A phenylalanine on a helix near the N-terminus stood out among the largely polar and acidic residues of this site on a rhodanese domain-containing protein from Bacillales. The binder was an antibody Fv, with residues numbered sequentially along each chain, VH and VL. Every structure and outcome described here was computed, and none was measured.

Target sequence: MVKKITPKELHFMLQGEEKVMVLDVRAEEKFHQFHIEEPNVESCNIPKTTIFGLEESGDELSLPKSREVVVTCTTGNSAAKCADILDRQNYQVILLEGGITAWKEYLKSLEDE

Starting design: VH: DVQLQESGPGLVKPSQSLSLTCSVTGYSIIIGFYWNWIRQFPGNKLEWMGYIAYRGKTGYNPSLKNRVSITRDTSKNQFFLKLNSVTAEDTARYYCTRGFYYLAYWGQGTLVTVSA VL: DIVMTQSQKFMSTSVGDRVSITCKASQNVESFLAWYQQKPGQSPKLLIYSASNRYTGVPDRFTGSGSGTDFTLTINNMKSEDLADYFCQQSYNTPLTFGAGTKLELK

Modelled complex:
Amino acid sequence: MVKKITPKELHFMLQGEEKVMVLDVRAEEKFHQFHIEEPNVESCNIPKTTIFGLEESGDELSLPKSREVVVTCTTGNSAAKCADILDRQNYQVILLEGGITAWKEYLKSLEDE
Amino acid sequence: DVQLQESGPGLVKPSQSLSLTCSVTGYSIIIGFYWNWIRQFPGNKLEWMGYIAYRGKTGYNPSLKNRVSITRDTSKNQFFLKLNSVTAEDTARYYCTRGFYYLAYWGQGTLVTVSA
Amino acid sequence: DIVMTQSQKFMSTSVGDRVSITCKASQNVESFLAWYQQKPGQSPKLLIYSASNRYTGVPDRFTGSGSGTDFTLTINNMKSEDLADYFCQQSYNTPLTFGAGTKLELK
């Protein structure tokens, strides 16, 4: 079963010294409108349709297998499916619980109204 | 190396405003992290006053919300504390810090005395 | 607000002792807990973050333990330079809050 983290846990990781790789599996258009852009984030975008096809195609992604990759989408459902596929392909994946939506809500909760 | 240094008047009269500057070297305050003000009272009690985040948003201790503001000058890599309507109870050593989940970088602190 | 309670305001100890300082949170803070050391005339210095992780440069005689509401900082083989005030701090929710501190003193 793929490991999960909350937005608070991701934010904690981002306060450290090491970079965190974040894979966004939404469509390219949505990625360009908004994605997680933090100083310690290495963002990349691979649409879920490319990942869904991996087991059929046998292709290799431009993602490292030697580092953990946090996988996200809008609400986490597509990212969970993508994470399962990537895990079977021997990628080290972590699912961001609640996706971009939960991330935005968490950051907003840290601010004054 | 990241360094933080507090500066400002050490003596403030009651009912006036306390204003302090934190000068940061070795890291840009707009690149990352949370930039806090924390004070330490006589008797050693520590109180988090608030932060300004790297994106410019602020968060304040509710006990101080109506009196405190934190601002910055990104061109000078400085952030500021303003505390209004001070009383003798605001006498403390004021620190600026970097962090949120843990505070690894602290300034030396500056003593502010509120006295007539 | 999450209240952090350090029930021991003072602790008498001797060089070489094992010392345990406790901290209790008024609600579950998971592992969002840090420990600081402060010597007279100095700023607080981070010792432990995330309840049990030693910060860079902190001697291994300092260990943190606990999760949820009950936390302990342990100093094994106490040294004279460890005579200081010790504070816990939660970062689970704002406002960030500190314990009142525990001062280690020689017997």

## Design 1: VH Y34F and VL Y92R

VH Y34F removed a hydroxyl in CDR-H1, and VL Y92R put a positive charge in CDR-L3. The starting design could not be placed reliably on the target, so neither tyrosine had known contacts. The pair made a poorer predicted binder and was dropped. Its placement was also uncertain, leaving no contacts to explain the loss.

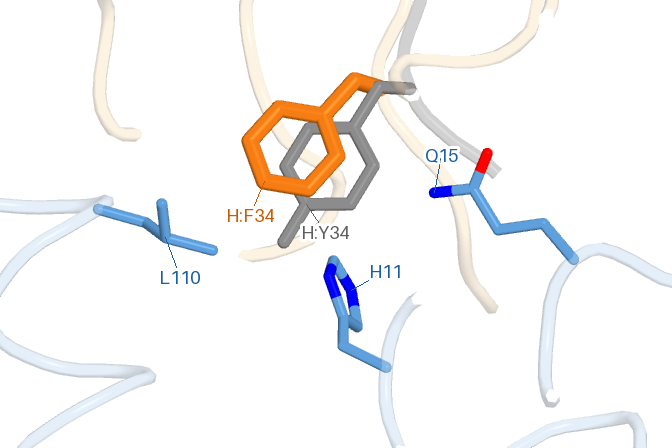
VH Y34F is shown with the old side chain in gray, the new one in orange, and target His11, Gln15 and Leu110 in blue. Here and below, any dashes link polar atoms that lie close in one sampled model; the description keeps to bonds found in a majority of the models.

## Design 2: VH Y101I

VH Y101I exchanged a CDR-H3 tyrosine, whose partners were still undefined, for a branched aliphatic residue. The substitution was predicted to be harmful, and the starting design stayed. The ring or its hydroxyl may have mattered, but there was no dependable pose to show how.

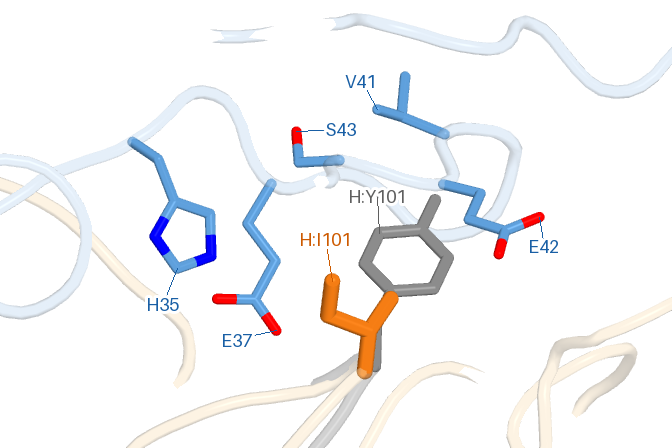
VH Y101I is shown near target His35, Glu37, Val41, Glu42 and Ser43, with the old binder laid onto the new pose.

## Design 3: VH T58K

In CDR-H2, VH T58K replaced a threonine that had no assignable contacts. The modelled interface improved, making this the best design so far. VH Lys58 formed a backbone-to-backbone hydrogen bond with target Asp112. Such a bond does not require lysine, so the benefit may have been indirect, perhaps through attraction to the target's acidic C-terminal end.

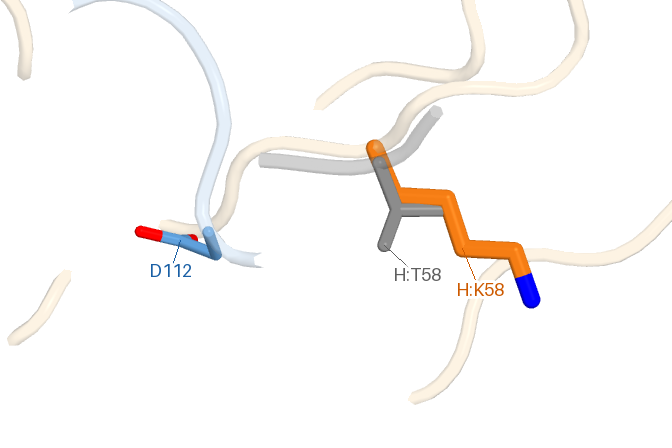
VH T58K is shown with target Asp112.

## Design 4: VL Y92H and T94S

VL Y92H and T94S both lay in CDR-L3. VL Tyr92 had rested against target Lys8 and hydrogen-bonded to it through the backbone, while VL Thr94 had no consistent partner. The result was a predicted gain, and both substitutions were kept.

VL His92 retained the backbone bond and added a side-chain hydrogen bond to target Lys8. Elsewhere, VH Phe100 settled against target His11, and VL Glu30 no longer sat close to the like-charged target Glu9. Neutral histidine can accept a hydrogen bond from lysine, which may have helped, although neither substitution was tested alone.

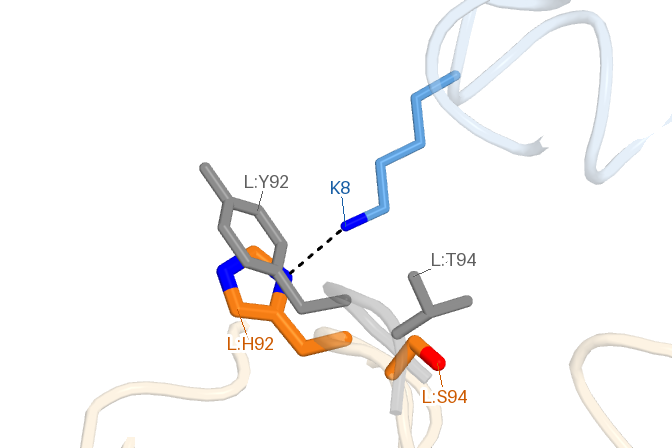
VL Y92H and T94S are shown with target Lys8.

## Design 5: VL S50I

VL S50I enlarged a CDR-L2 serine that lay against target Phe12. The modelled interface deteriorated, so the serine stayed. Isoleucine still met target Phe12, but contacts shifted in CDR-H2. VH Arg55 lost its salt bridge to target Glu38 and its hydrogen bond to the backbone of target Glu37. VH Tyr54 bonded to that backbone instead and left target Pro39. The added bulk probably nudged the whole Fv out of position.

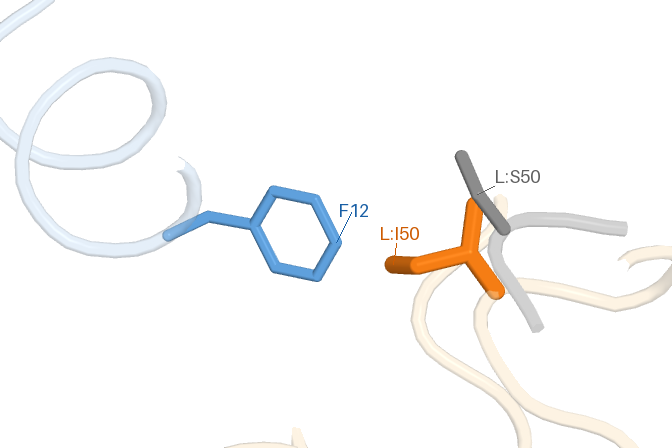
VL S50I is shown beside target Phe12.

## Design 6: VL Y49K

VL Y49K replaced a framework tyrosine that also leaned on target Phe12. This design was a better predicted binder and became the best so far. VL Lys49 made no lasting contact with the target, so the contacts did not explain the gain. Less crowding or a better match to the target's net negative charge might have contributed.

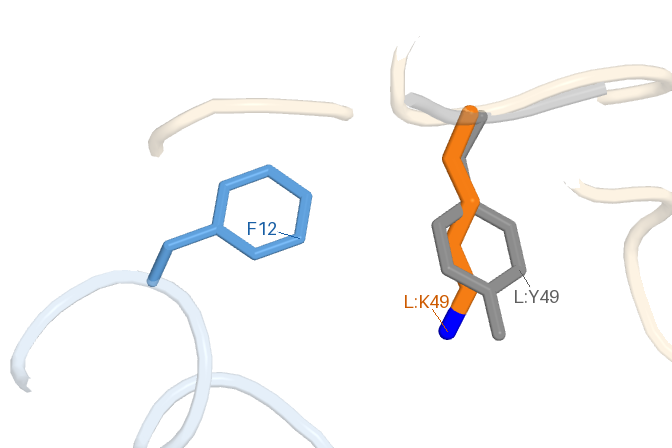
VL Y49K is shown with target Phe12.

## Design 7: VH F33Y

VH F33Y added a hydroxyl to a CDR-H1 ring that sat against target Gln15. It was predicted to be helpful and was carried forward. VH Tyr33 preserved that packing and formed hydrogen bonds to the backbone of target Gly16 and to target Asn40. VH Tyr105 also came against target Glu17, while VH Lys58 lost its bond to target Asp112. The hydroxyl likely suited this position because polar groups on the target's loops lay within reach of the ring's tip.

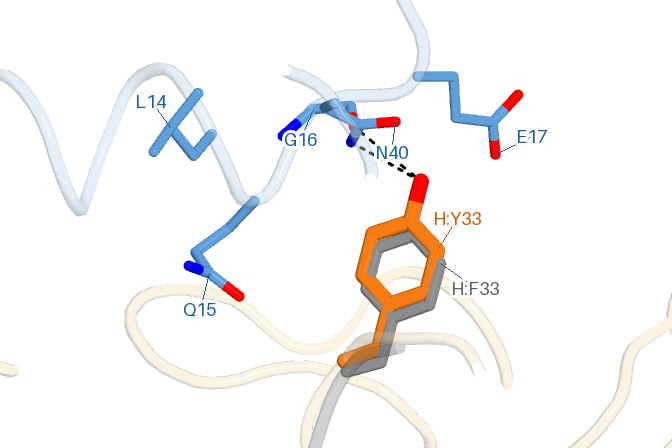
VH F33Y is shown among target Leu14, Gln15, Gly16, Glu17 and Asn40.

## Design 8: VH Y101F

VH Y101F removed the hydroxyl from a CDR-H3 tyrosine that now nestled among target Lys8, His11, Phe12 and Gln15 and hydrogen-bonded to target His11 and Tyr106. A predicted loss followed, and the tyrosine was retained.

Phenylalanine kept most of the packing but lost those hydrogen bonds. VH Tyr34 also lost its bond to target His11 and its packing against target Gln15, and VH Tyr105 no longer rested on target Glu17. New backbone bonds from VH Phe101 and VH Tyr102 to target Gln15 did not compensate, nor did a salt bridge from VH Lys57 to target Glu111. The hydroxyl seemed to hold the loop in register.

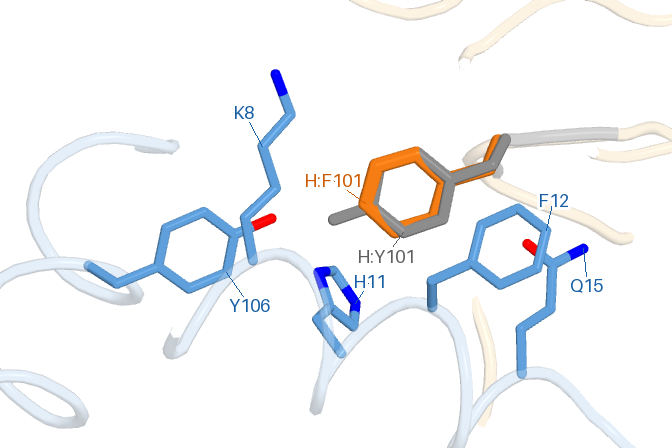
VH Y101F is shown with target Lys8, His11, Phe12, Gln15 and Tyr106.

## Design 9: VH K58T and VL S50G

VH K58T restored the original threonine where lysine no longer held a stable contact, and VL S50G removed the serine side chain lying against target Phe12. Together they improved the modelled interface, and both were adopted. VH Thr58 had no regular partner, and VL Gly50 only grazed target Phe12. A preference for little bulk at VL position 50 would fit the earlier isoleucine result, but the paired substitutions left the credit unassigned.

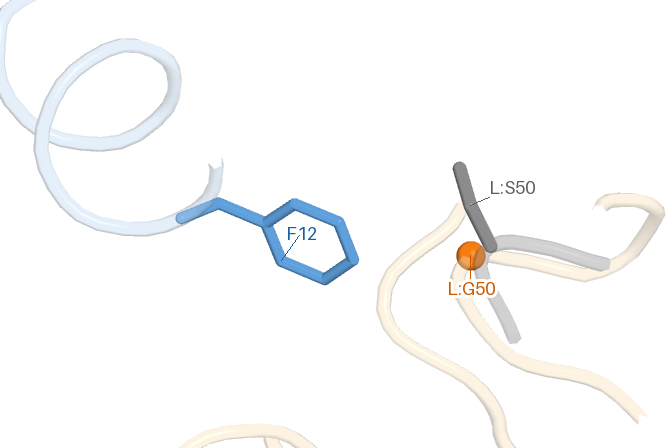
VL S50G is shown beside target Phe12.

## Design 10: VH Y101F and Y102K

VH Y101F and Y102K altered adjacent CDR-H3 tyrosines. The first had packed along the target helix and bonded to target His11 and Tyr106, and the second had lain against target Phe12. The design was a far poorer predicted binder and was discarded. It could no longer be positioned with confidence. Since VH Y101F alone had done less harm in an earlier background, replacing the neighbouring ring with a charge probably added to the damage.

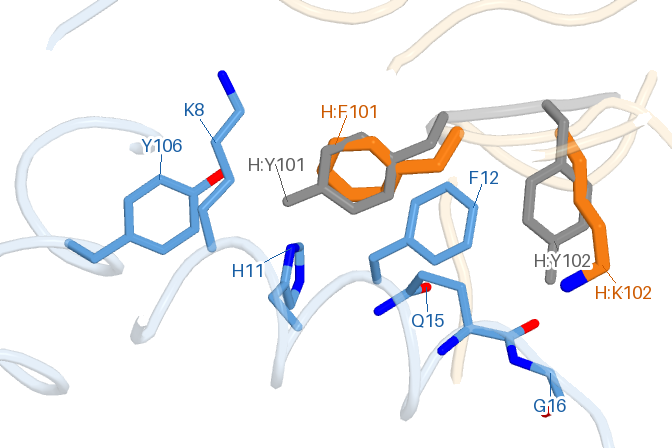
VH Y101F and Y102K are shown with target Lys8, His11, Phe12, Gln15, Gly16 and Tyr106, with the variant laid onto the earlier design's pose.

## Design 11: VH I31S and VL N93K

VH I31S shortened a CDR-H1 isoleucine that brushed target Pro39, and VL N93K replaced a CDR-L3 asparagine with no persistent contact. The pair was predicted to be harmless but offered no clear gain, and it was not kept. VH Ser31 still only skimmed target Pro39 and VL Lys93 found no partner, suggesting that both positions were peripheral.

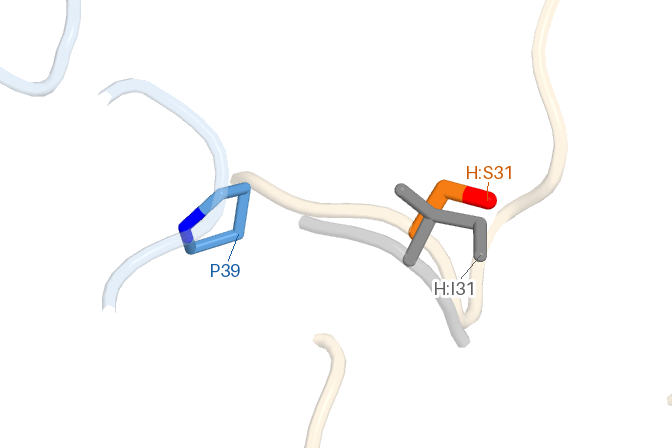
VH I31S is shown near target Pro39.

## Design 12: VH R98N and VL Y55N

VH R98N replaced a CDR-H3 arginine that formed a salt bridge with target Glu17, and VL Y55N replaced a CDR-L2 tyrosine at the fringe of the same glutamate. The modelled interface deteriorated, and both were rejected.

Neither asparagine engaged the target steadily. VH Tyr33 lost its bonds to target Gly16 and Asn40, and VH Tyr34 came off target Gln15, which instead bonded to the backbone of VH residues 100 to 102. Losing the charge pair was a plausible cause, though it was not isolated.

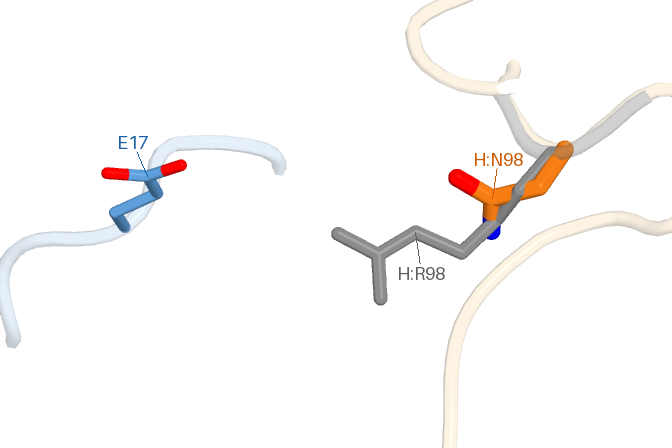
VH R98N is shown with target Glu17.

## Design 13: VH Y101F

VH Y101F was tried alone again, now alongside VH Thr58 and VL Gly50. The tyrosine still had its helix packing and its bonds to target His11 and Tyr106. The substitution was again predicted to be harmful and was dropped. Those bonds vanished and VH Phe100 left target Leu110, although target Gln15 gained a backbone bond from VH Phe101 and packing from VH Tyr102. A loss in both backgrounds strengthened the case for the hydroxyl.

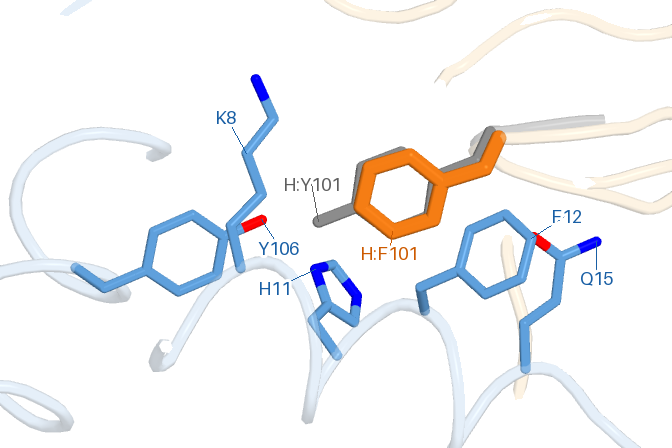
VH Y101F is shown among target Lys8, His11, Phe12, Gln15 and Tyr106.

## Design 14: VL N93K

VL N93K, this time alone, added a charge where asparagine had no settled contact. Predicted binding was essentially unchanged, and the best design so far stood. The lysine likewise engaged nothing, probably because it lay too far from the target.

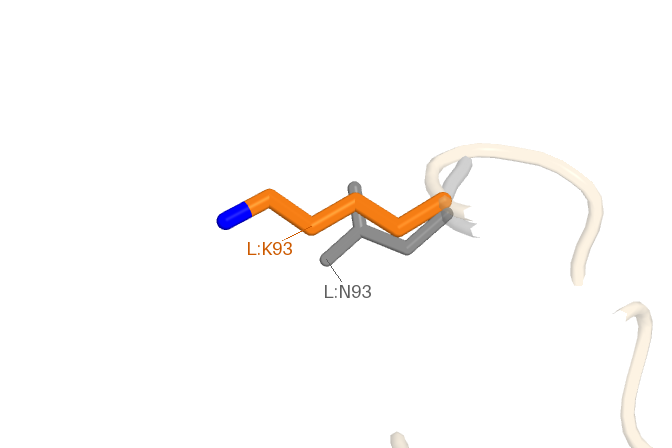
VL N93K is shown with no target residue close enough to draw.

## Design 15: VH Y54F

VH Y54F took the hydroxyl from a CDR-H2 tyrosine that hydrogen-bonded to target Glu38 and rested on target Pro39. The modelled interface fared about the same, and the substitution was not adopted. Phenylalanine kept the proline contact without the hydrogen bond. That bond apparently added little, perhaps because water could satisfy the glutamate equally well.

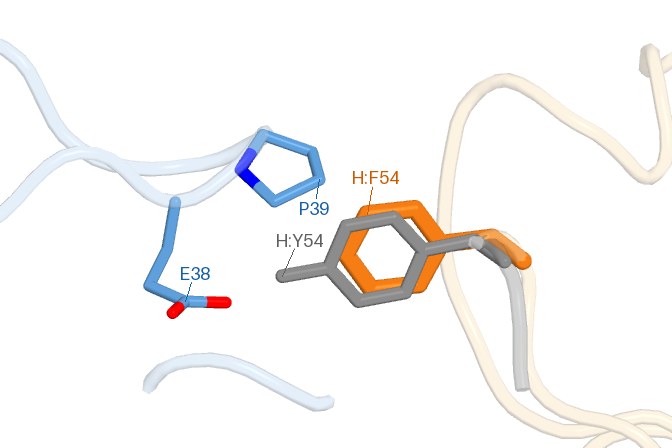
VH Y54F is shown with target Glu38 and Pro39.

## The final design and what the target favored

Design 9 was the best overall, a far better predicted binder than the start, with a confidently modelled interface. It carried VH F33Y and VL Y49K, S50G, Y92H and T94S.

Final sequence: VH: DVQLQESGPGLVKPSQSLSLTCSVTGYSIIIGYYWNWIRQFPGNKLEWMGYIAYRGKTGYNPSLKNRVSITRDTSKNQFFLKLNSVTAEDTARYYCTRGFYYLAYWGQGTLVTVSA VL: DIVMTQSQKFMSTSVGDRVSITCKASQNVESFLAWYQQKPGQSPKLLIKGASNRYTGVPDRFTGSGSGTDFTLTINNMKSEDLADYFCQQSHNSPLTFGAGTKLELK

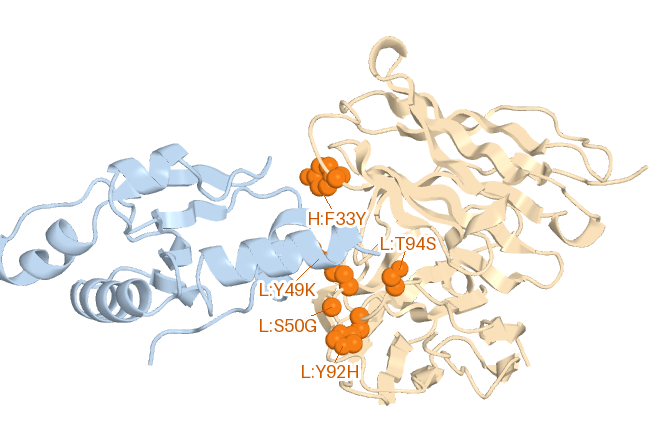
The whole final complex is shown with the target in pale blue, the binder in pale orange, and side chains that differ from the start as orange spheres.

The predictions favored aromatic side chains along the target helix bearing Lys8, His11, Phe12 and Gln15, supplied by VH Tyr34, Phe100, Tyr101 and Tyr102 and by VL Phe32. Tyrosine was preferred to phenylalanine at VH 101, where it reached target His11 and Tyr106, and at VH 33, where it reached target Gly16 and Asn40. Either ring served at VH 54.

Around this core, the favored model paired VH Arg98 and Tyr105 with target Glu17, VL His92 with target Lys8, and VH Arg55 and Lys57 with the backbones of target Glu37 and Glu111, respectively. Near target Phe12, it had a small residue at VL 50 and lysine in place of tyrosine at VL 49. The predictions argued against branched bulk at VL 50 and against losing the hydroxyl at VH 101. Less directly, through paired substitutions, they also disfavored giving up the ring at VH 102 or the positive charge at VH 98.